# Fitting a nanobody to ClpS

This site on ClpS, the ATP-dependent Clp protease adapter protein from Moraxellaceae, mixes nonpolar helical side chains with charged and polar groups. The chemical problem is to decide where a binder should bury greasy surface and where it should offer a hydrogen bond or a charge. All structures and binding outcomes here come from computer models, and none was measured.

Target sequence: MTNTKMHFLPTFKILPMLPCCHLDNDNEQDTDLLLAPELKTEEPQYFAVVLYNDDYTPMGFVVEVLMDCFQMPMVKALEVMLAVHREGRGVAGVYSRDIAETKSWAVNTAARKAGYPLLALVEPC

Starting nanobody (VHH): QVQLQESGGGLVQPGGSLRLSCAASGSISSFLFIGWYRQPPGKQREWVATIMEGGWLYYADSVKGRFAISRDNAKNTVYLQMNDLKPEDTAVYYCNAPSDDGESWGQGTQVTVSS

The two are predicted to dock like this:
């Protein structure tokens, strides 16, 4: 069962991959409501760890970090690695800020130790 | 359009061996990776093994230690050596090869393990 509704909250709605990363578009009207004090507290609760393609990191290393750092099954890791290769970027997972930062750091650290330029960034969802 | 053709399936007793072949109509070095999948009777297709450039090999837990994937670039063929076969290995076996802009599947080869 790869209905990975383990993307935990309904707001992740398994849309064509990325609409949840455009939640800002859905709430473009927040500033129109003049709710500035309350808008200060609406920072994102969830963050995507996104891997970026490069010409030097082996595809096998990408699969290894996805399985090791994100506990991905092999088939999911292959799908994410393909997305990185074909689209230039791929979402490895969605987490709270602290967890996303820890996983991004783990990927980048493993890549540097192996001598690869693989880049993982934390992006608001 | 590169096409894939599986062969080598058949009927075998438990404990036996088979070697499956996945022949490509073009160079297999143009694929990102090549994998074997199987569909047991009445079940969904499941992943079996994958081979990537650079010597990276992966196996499903259920076949680890019994199956070996390999490639022969000169013959444009990927192999799946299946040893110590069990009735649970009965399935149609497919090879699959994603590329930059798509993927290729073969038509499948039947493997039946029966006493």
């Amino acid at each position: 069962m790869t209905n990975t509704k383990m993307h935990f909250l309904p707001t992740f709605k398994i849309l064509p991959m990325l609409p949840c990363c455009h939640l800002d578009n859905d709430n473009e009207q927040d500033t129109d409501l003049l709710l500035a004090p309350e808008l200060k507290t609406e920072e994102p609760q969830y963050f995507a760890v996104v891997l970026y393609n490069d010409d030097y990191t082996p595809m096998g290393f990408v699969v290894e970090v996805l399985m090791d750092c994100f506990q991905m099954p092999m088939v999911k890791a292959l799908e994410v690695m393909l997305a990185v290769h074909r689209e230039g970027r791929g979402v490895a997972g969605v987490y709270s800020r602290d967890i996303a930062e820890t996983k991004s750091w783990a990927v980048n650290t493993a890549a540097r130790k192996a001598g690869y330029p693989l880049l993982a960034l934390v992006e608001p969802c | 359009q590169v096409q894939l053709q599986e062969s080598g399936g058949g009927l075998v007793q438990p404990g036996g061996s088979l070697r499956l072949s996945c022949a490509a109509s073009g160079s297999i070095s143009s694929f990102l990776f090549i994998g074997w999948y199987r569909q047991p009777p009445g079940k969904q297709r499941e992943w079996v093994a994958t081979i990537m450039e650079g010597g990276w090999l992966y196996y499903a837990d259920s076949v680890k230690g019994r199956f070996a994937i390999s490639r022969d670039n000169a013959k444009n063929t990927v192999y799946l050596q299946m040893n110590d076969l069990k009735p649970e290995d009965t399935a149609v076996y497919y090879c699959n090869a994603p590329s930059d802009d798509g993927e290729s599947w073969g038509q499948g080869t039947q493997v039946t393990v029966s006493s």

Numbering is sequential along each chain and follows no antibody scheme. ClpS residues are marked "target", and all others belong to the nanobody. Each trial alters the reference, the best design so far, which is initially the starting nanobody.

## 1. E53N

E53, in CDR2, has no steady target contact. Is E53N tolerated without loss of affinity?

No, predicted affinity falls. N53 finds no partner either, but the pose shifts and the G102 backbone loses its hydrogen bond to target R86. Contacts at position 53 do not explain the drop.

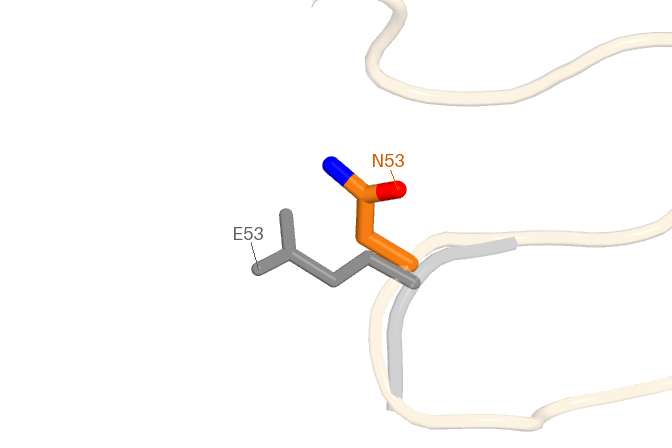
E53N, with the old side chain gray and the new one orange; target residues, blue in close-ups, are too distant to appear here. Dashes in these pictures mark polar contacts in a single prediction; the discussion ignores those that don't recur across predictions.

## 2. M52N

M52, in CDR2, rests against target M59 and V63. Would the M52N variant be preferred over the reference?

No, the reference is predicted to bind far better. The variant cannot be placed reliably on the target. A short, polar amide is probably a poor match for this greasy patch.

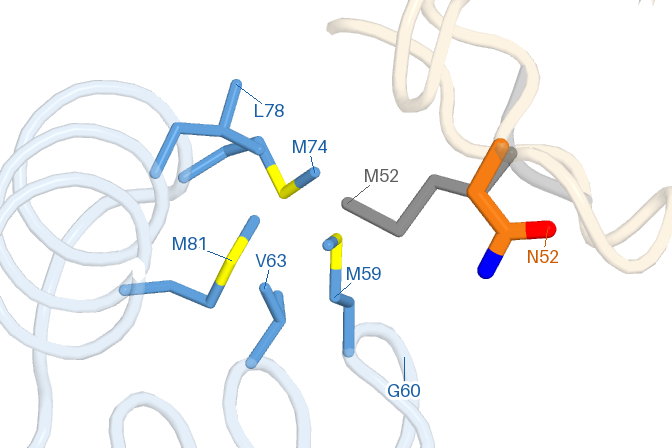
M52N laid onto the earlier pose, among target M59, G60, V63, M74, L78 and M81.

## 3. S99I

S99, in CDR3, hydrogen-bonds to target R86 through its backbone. After S99I, does the nanobody bind more or less avidly?

Apparently neither; modelled binding looks unchanged, and the reference stays. I99 keeps the bond, which needs no particular side chain. Elsewhere, M52 gains target G60 and G102 loses its bond to target R86.

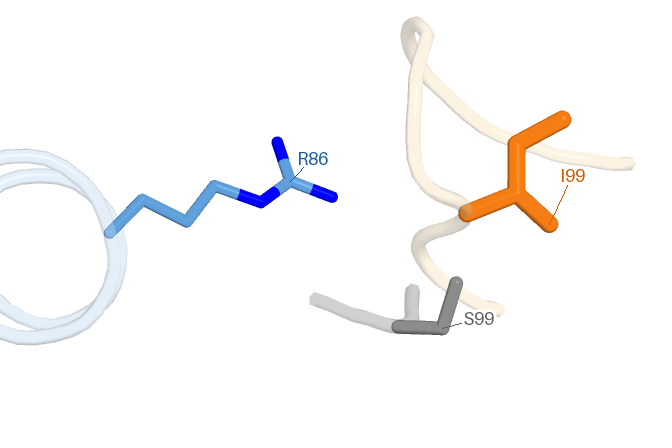
S99I beside target R86.

## 4. F33L

F33, in CDR1, lies across target L78, M81 and L82. Can F33L be made without losing affinity?

No, the predicted loss is large. L33 reaches only target L82, and the pose shifts, rearranging other contacts. Leucine is nonpolar too, but seems too small to replace the ring.

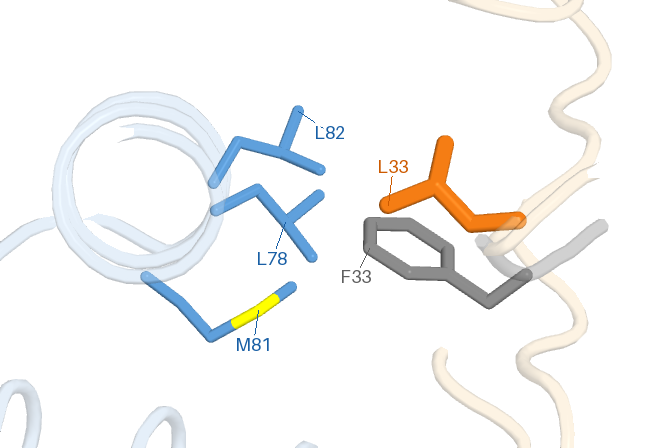
F33L against target L78, M81 and L82.

## 5. W56F

W56, in CDR2, touches target G60, F61 and E64. Would W56F be preferred for engaging the target?

No; neither design is predicted to bind better. In a shifted pose, F56 meets target F12 and G60, so the new contact may offset those lost.

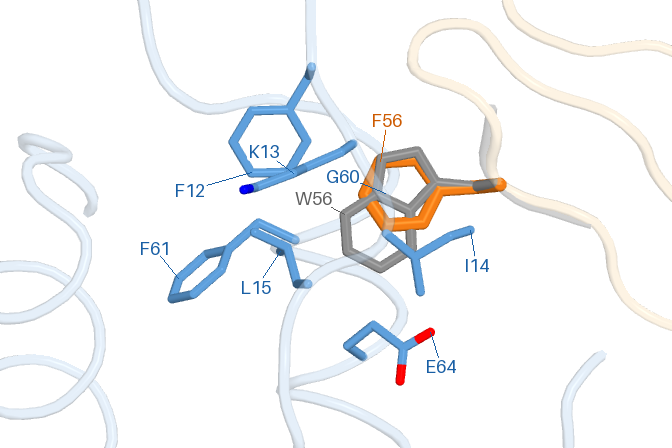
W56F with nearby target residues, including F12, G60, F61 and E64.

## 6. D100Y

D100, in CDR3, hydrogen-bonds to target H85. After D100Y, is the target bound more or less avidly?

Less avidly, the models suggest. Y100 only grazes target R86, the pose moves, and both the bond to target H85 and the G102 bond to target R86 disappear. The bulky ring may be hard to accommodate here.

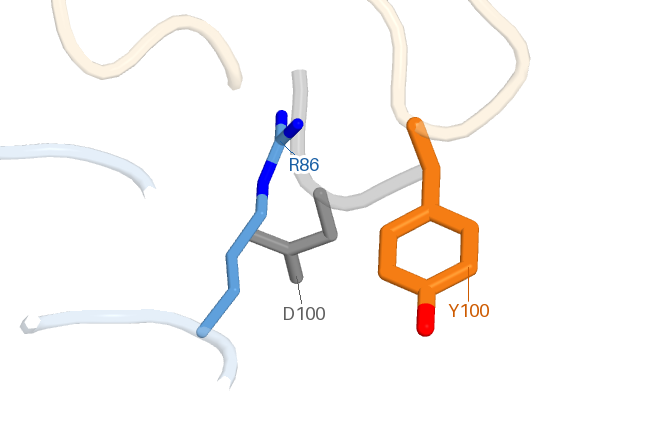
D100Y near target R86.

## 7. L32S

L32, in CDR1, leans on target M59 and H85. Is L32S tolerated without loss of affinity?

No, computed affinity drops. S32 retains only target M59, and as the pose shifts, Y58 loses target M67 and G102 its bond to target R86. Serine probably covers too little nonpolar surface.

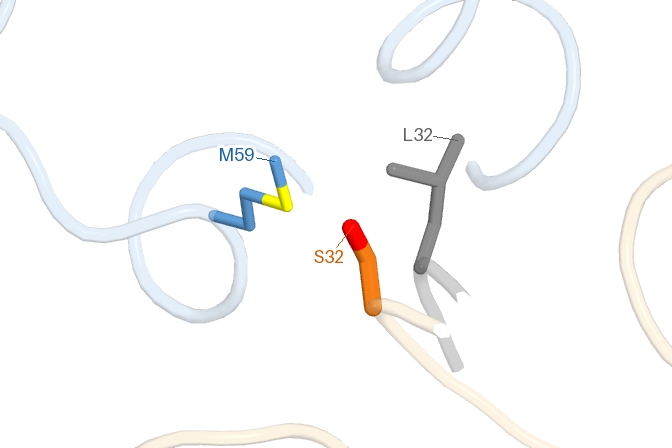
L32S next to target M59.

## 8. S99L

S99 engages target R86 by its main chain. Would S99L be preferred over the reference?

No; the two are predicted to bind about equally. L99 preserves the backbone bond, again suggesting that this side chain matters little. M52 gains target G60, while W47 loses target V75 and G102 its bond to target R86.

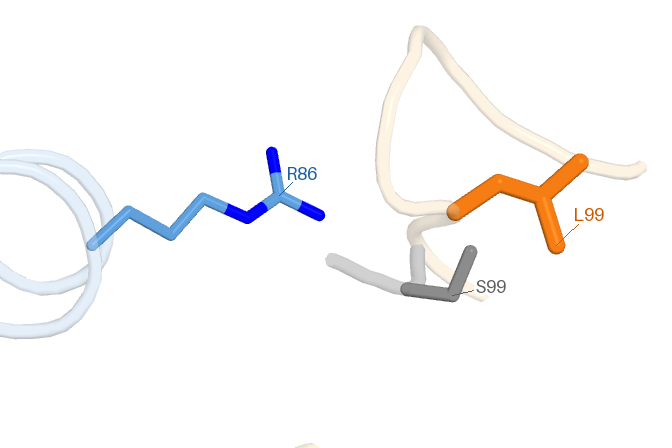
S99L alongside target R86.

## 9. D100H

The reference still has D100 bonded to target H85. Does D100H make binding more or less avid?

Neither, according to the prediction. H100 trades that bond for a backbone hydrogen bond to target R86. This may provide compensation that tyrosine does not.

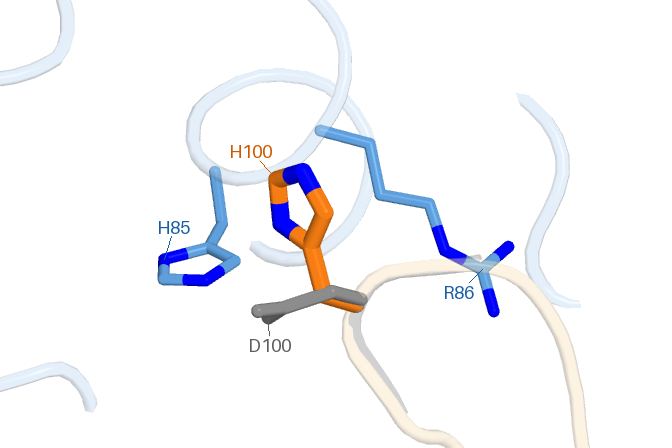
D100H with target H85 and R86.

## 10. Y58L

Y58, in CDR2, hydrogen-bonds to target E64 and the target G60 backbone, and contacts target M67 and M74. Is Y58L tolerated without loss of affinity?

Yes, and predicted affinity even improves, so this becomes the reference. L58 nestles against target V63, E64 and M74. In the shifted pose, W47 reaches target M67 instead of V75, M52 reaches target G60 instead of V63, and L32 leaves target H85. A compact nonpolar fit seems worth more here than tyrosine's hydrogen bonds.

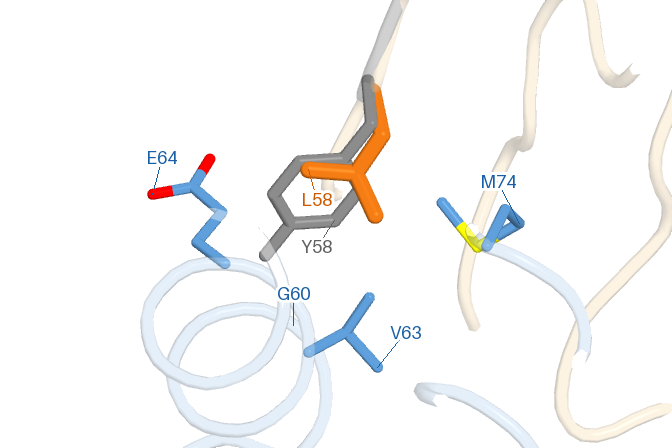
Y58L among target G60, V63, E64 and M74.

## 11. D101Y

D101, in CDR3, has no lasting partner on the target. Would D101Y be preferred over the new reference?

No; neither is expected to bind better. Y101 also makes no steady contact, so its ring presumably adds nothing to the interface.

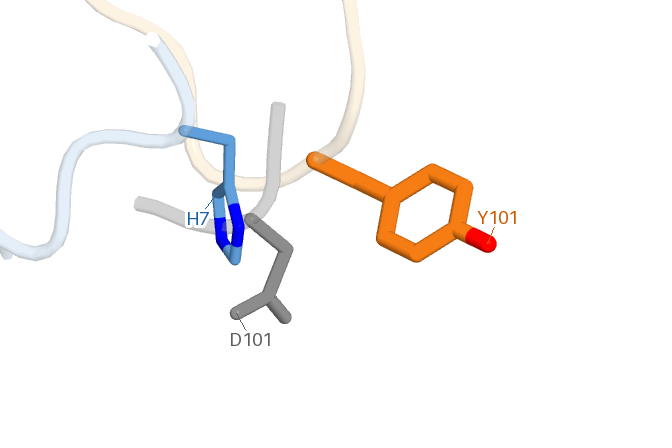
D101Y and target H7.

## 12. P98E

P98, in CDR3, touches target L82 in the starting design but has no steady contact in the reference. After P98E, does the nanobody bind more or less avidly?

More avidly, the models suggest, and P98E joins Y58L in the reference. E98 lies against target L82 and R86 and forms a salt bridge with the arginine. The pose shifts, bringing framework Y37 onto target V75 and M52 onto target L78. Charge pairing, longer reach or release of proline's backbone constraint could each contribute.

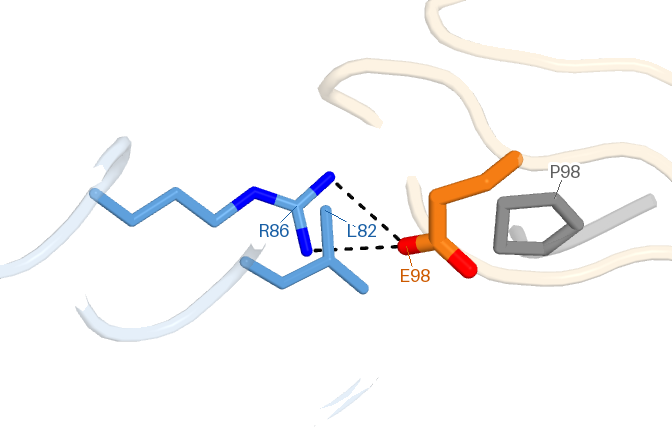
P98E beside target L82 and R86.

## 13. W56Y

W56 now covers target P58, G60, F61 and E64, hydrogen-bonding to the last. Is W56Y tolerated?

Yes, with predicted affinity about unchanged, so the reference keeps W56. Y56 still touches target P58, G60 and F61 and bonds to target E64, though the pose shifts and M52 loses target L78. Another aromatic hydrogen-bond donor can apparently do the same job.

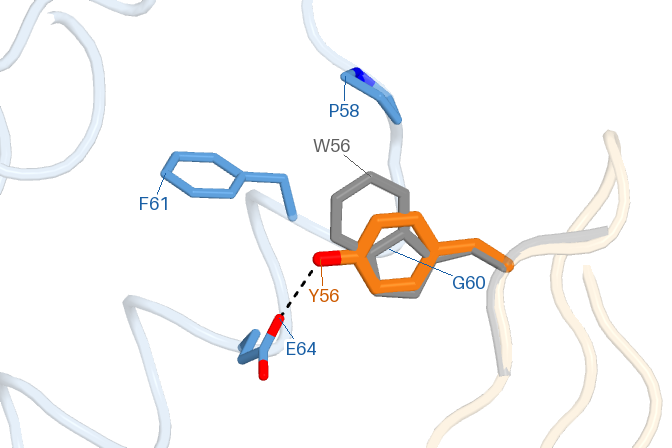
W56Y against target P58, G60, F61 and E64.

## 14. M52F

M52 now contacts target M59, G60 and L78. Would the M52F variant be preferred over the reference?

Yes, it is predicted to bind better, and the change is carried forward. F52 keeps those partners and adds target V63, while the pose shifts and W56 stops packing against target E64. The ring probably fills this nonpolar patch more fully, which fits the poor result with asparagine.

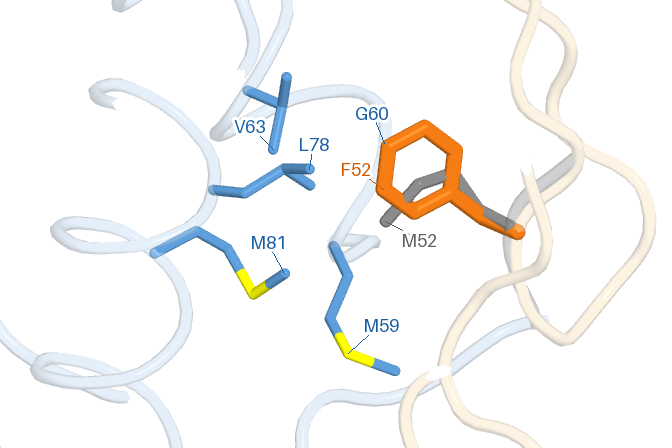
M52F among target M59, G60, V63, L78 and M81.

## 15. G54H

G54, in CDR2, makes no consistent target contact. After G54H, is binding more or less avid?

Apparently neither; computed binding holds level. H54 gains no steady partner, and probably lies outside the interface.

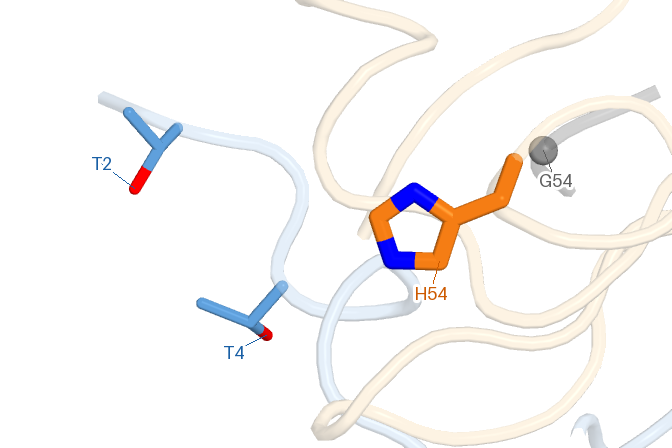
G54H near target T2 and T4.

## 16. E53N

In the present reference, E53 just brushes target M59. Is E53N tolerated in this setting?

Yes, predicted affinity is about the same, and the reference stays. N53 lightly touches target T4 and M59. The same change is unfavorable in trial 1, so its effect seems to depend on the surrounding design.

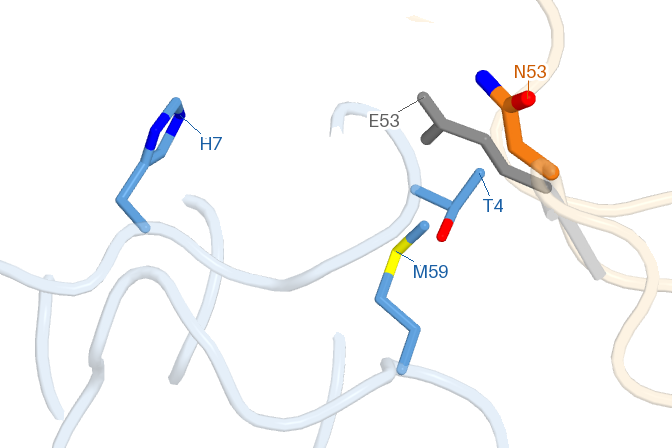
E53N with target T4, H7 and M59.

## 17. E98Q

E98 touches target L82 and forms a salt bridge with target R86. Would E98Q be preferred for engaging the target?

No; neither is predicted to bind better. Q98 keeps target L82 but loses the salt bridge, while D100 regains a hydrogen bond to target H85. Either that bond compensates, or the advantage over proline owes little to charge.

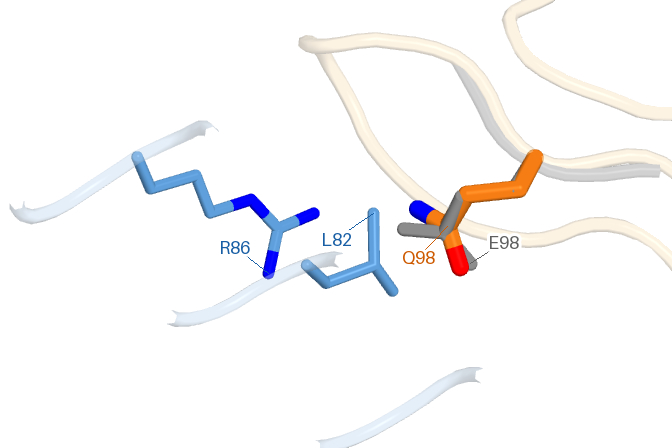
E98Q next to target L82 and R86.

## 18. L58H

L58 sits against target V63, E64 and M74. After L58H, does the nanobody bind more or less avidly?

Less avidly, by prediction. H58 keeps target E64 and M74 and bonds to the target G60 backbone, but loses target V63. As with tyrosine, hydrogen bonding seems a poor exchange for leucine's nonpolar fit.

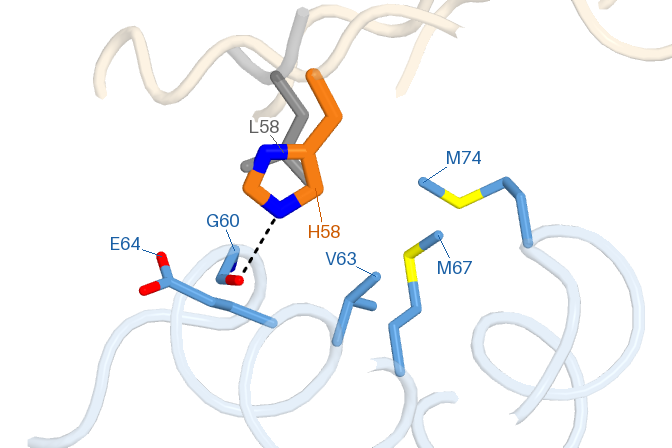
L58H among target G60, V63, E64, M67 and M74.

## 19. E53Q

E53 has only a glancing contact with target M59. Is E53Q tolerated without loss of affinity?

Yes, modelled affinity is essentially unchanged, and the reference stands. Q53 skims the same residue, suggesting that the charge matters little here.

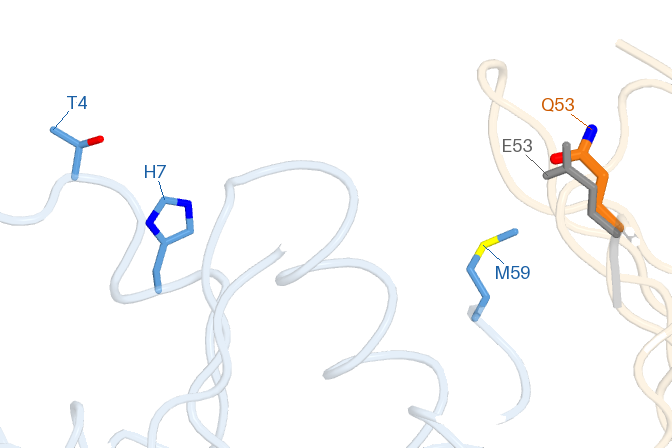
E53Q near target T4, H7 and M59.

## What this target wants from a binder

The best design carries M52F/Y58L/P98E. It is predicted to bind far better than the starting nanobody, and its interface is modelled with confidence.

Final sequence: QVQLQESGGGLVQPGGSLRLSCAASGSISSFLFIGWYRQPPGKQREWVATIFEGGWLLYADSVKGRFAISRDNAKNTVYLQMNDLKPEDTAVYYCNAESDDGESWGQGTQVTVSS

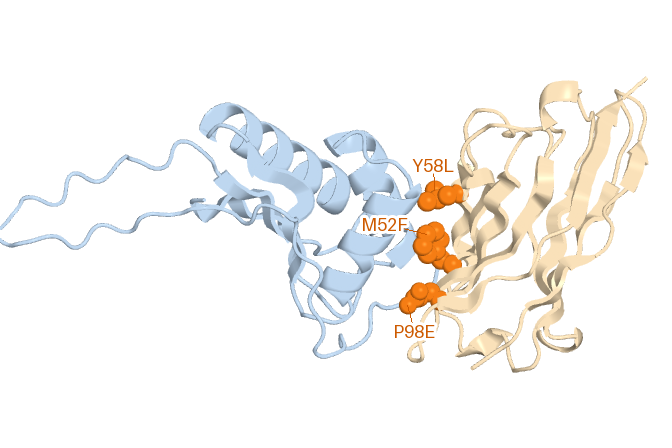
The final complex, with the target pale blue, the nanobody pale orange and the M52F/Y58L/P98E side chains as orange spheres.

The predictions favor a nonpolar core against the target's helices. Phenylalanine suits position 33, over target L78, M81 and L82, and position 52, over target M59, G60, V63 and L78. Leucine suits position 58, against target V63, E64 and M74, and position 32, against target M59. Framework W47 covers target M67 and M74, though no trial varies it.

Around this core, the predictions allow more freedom. Position 56 accepts each aromatic residue tried. Position 98 favors glutamate or glutamine reaching target L82, with the salt bridge optional, and position 99 holds target R86 through its backbone. The changes tried at 53, 54 and 101 bring no predicted gain.

The models argue against small polar residues at 32 or 52, shrinking F33 to leucine, polar rings at 58 and tyrosine at 100. Within the core, they favor close nonpolar packing even at the price of a hydrogen bond.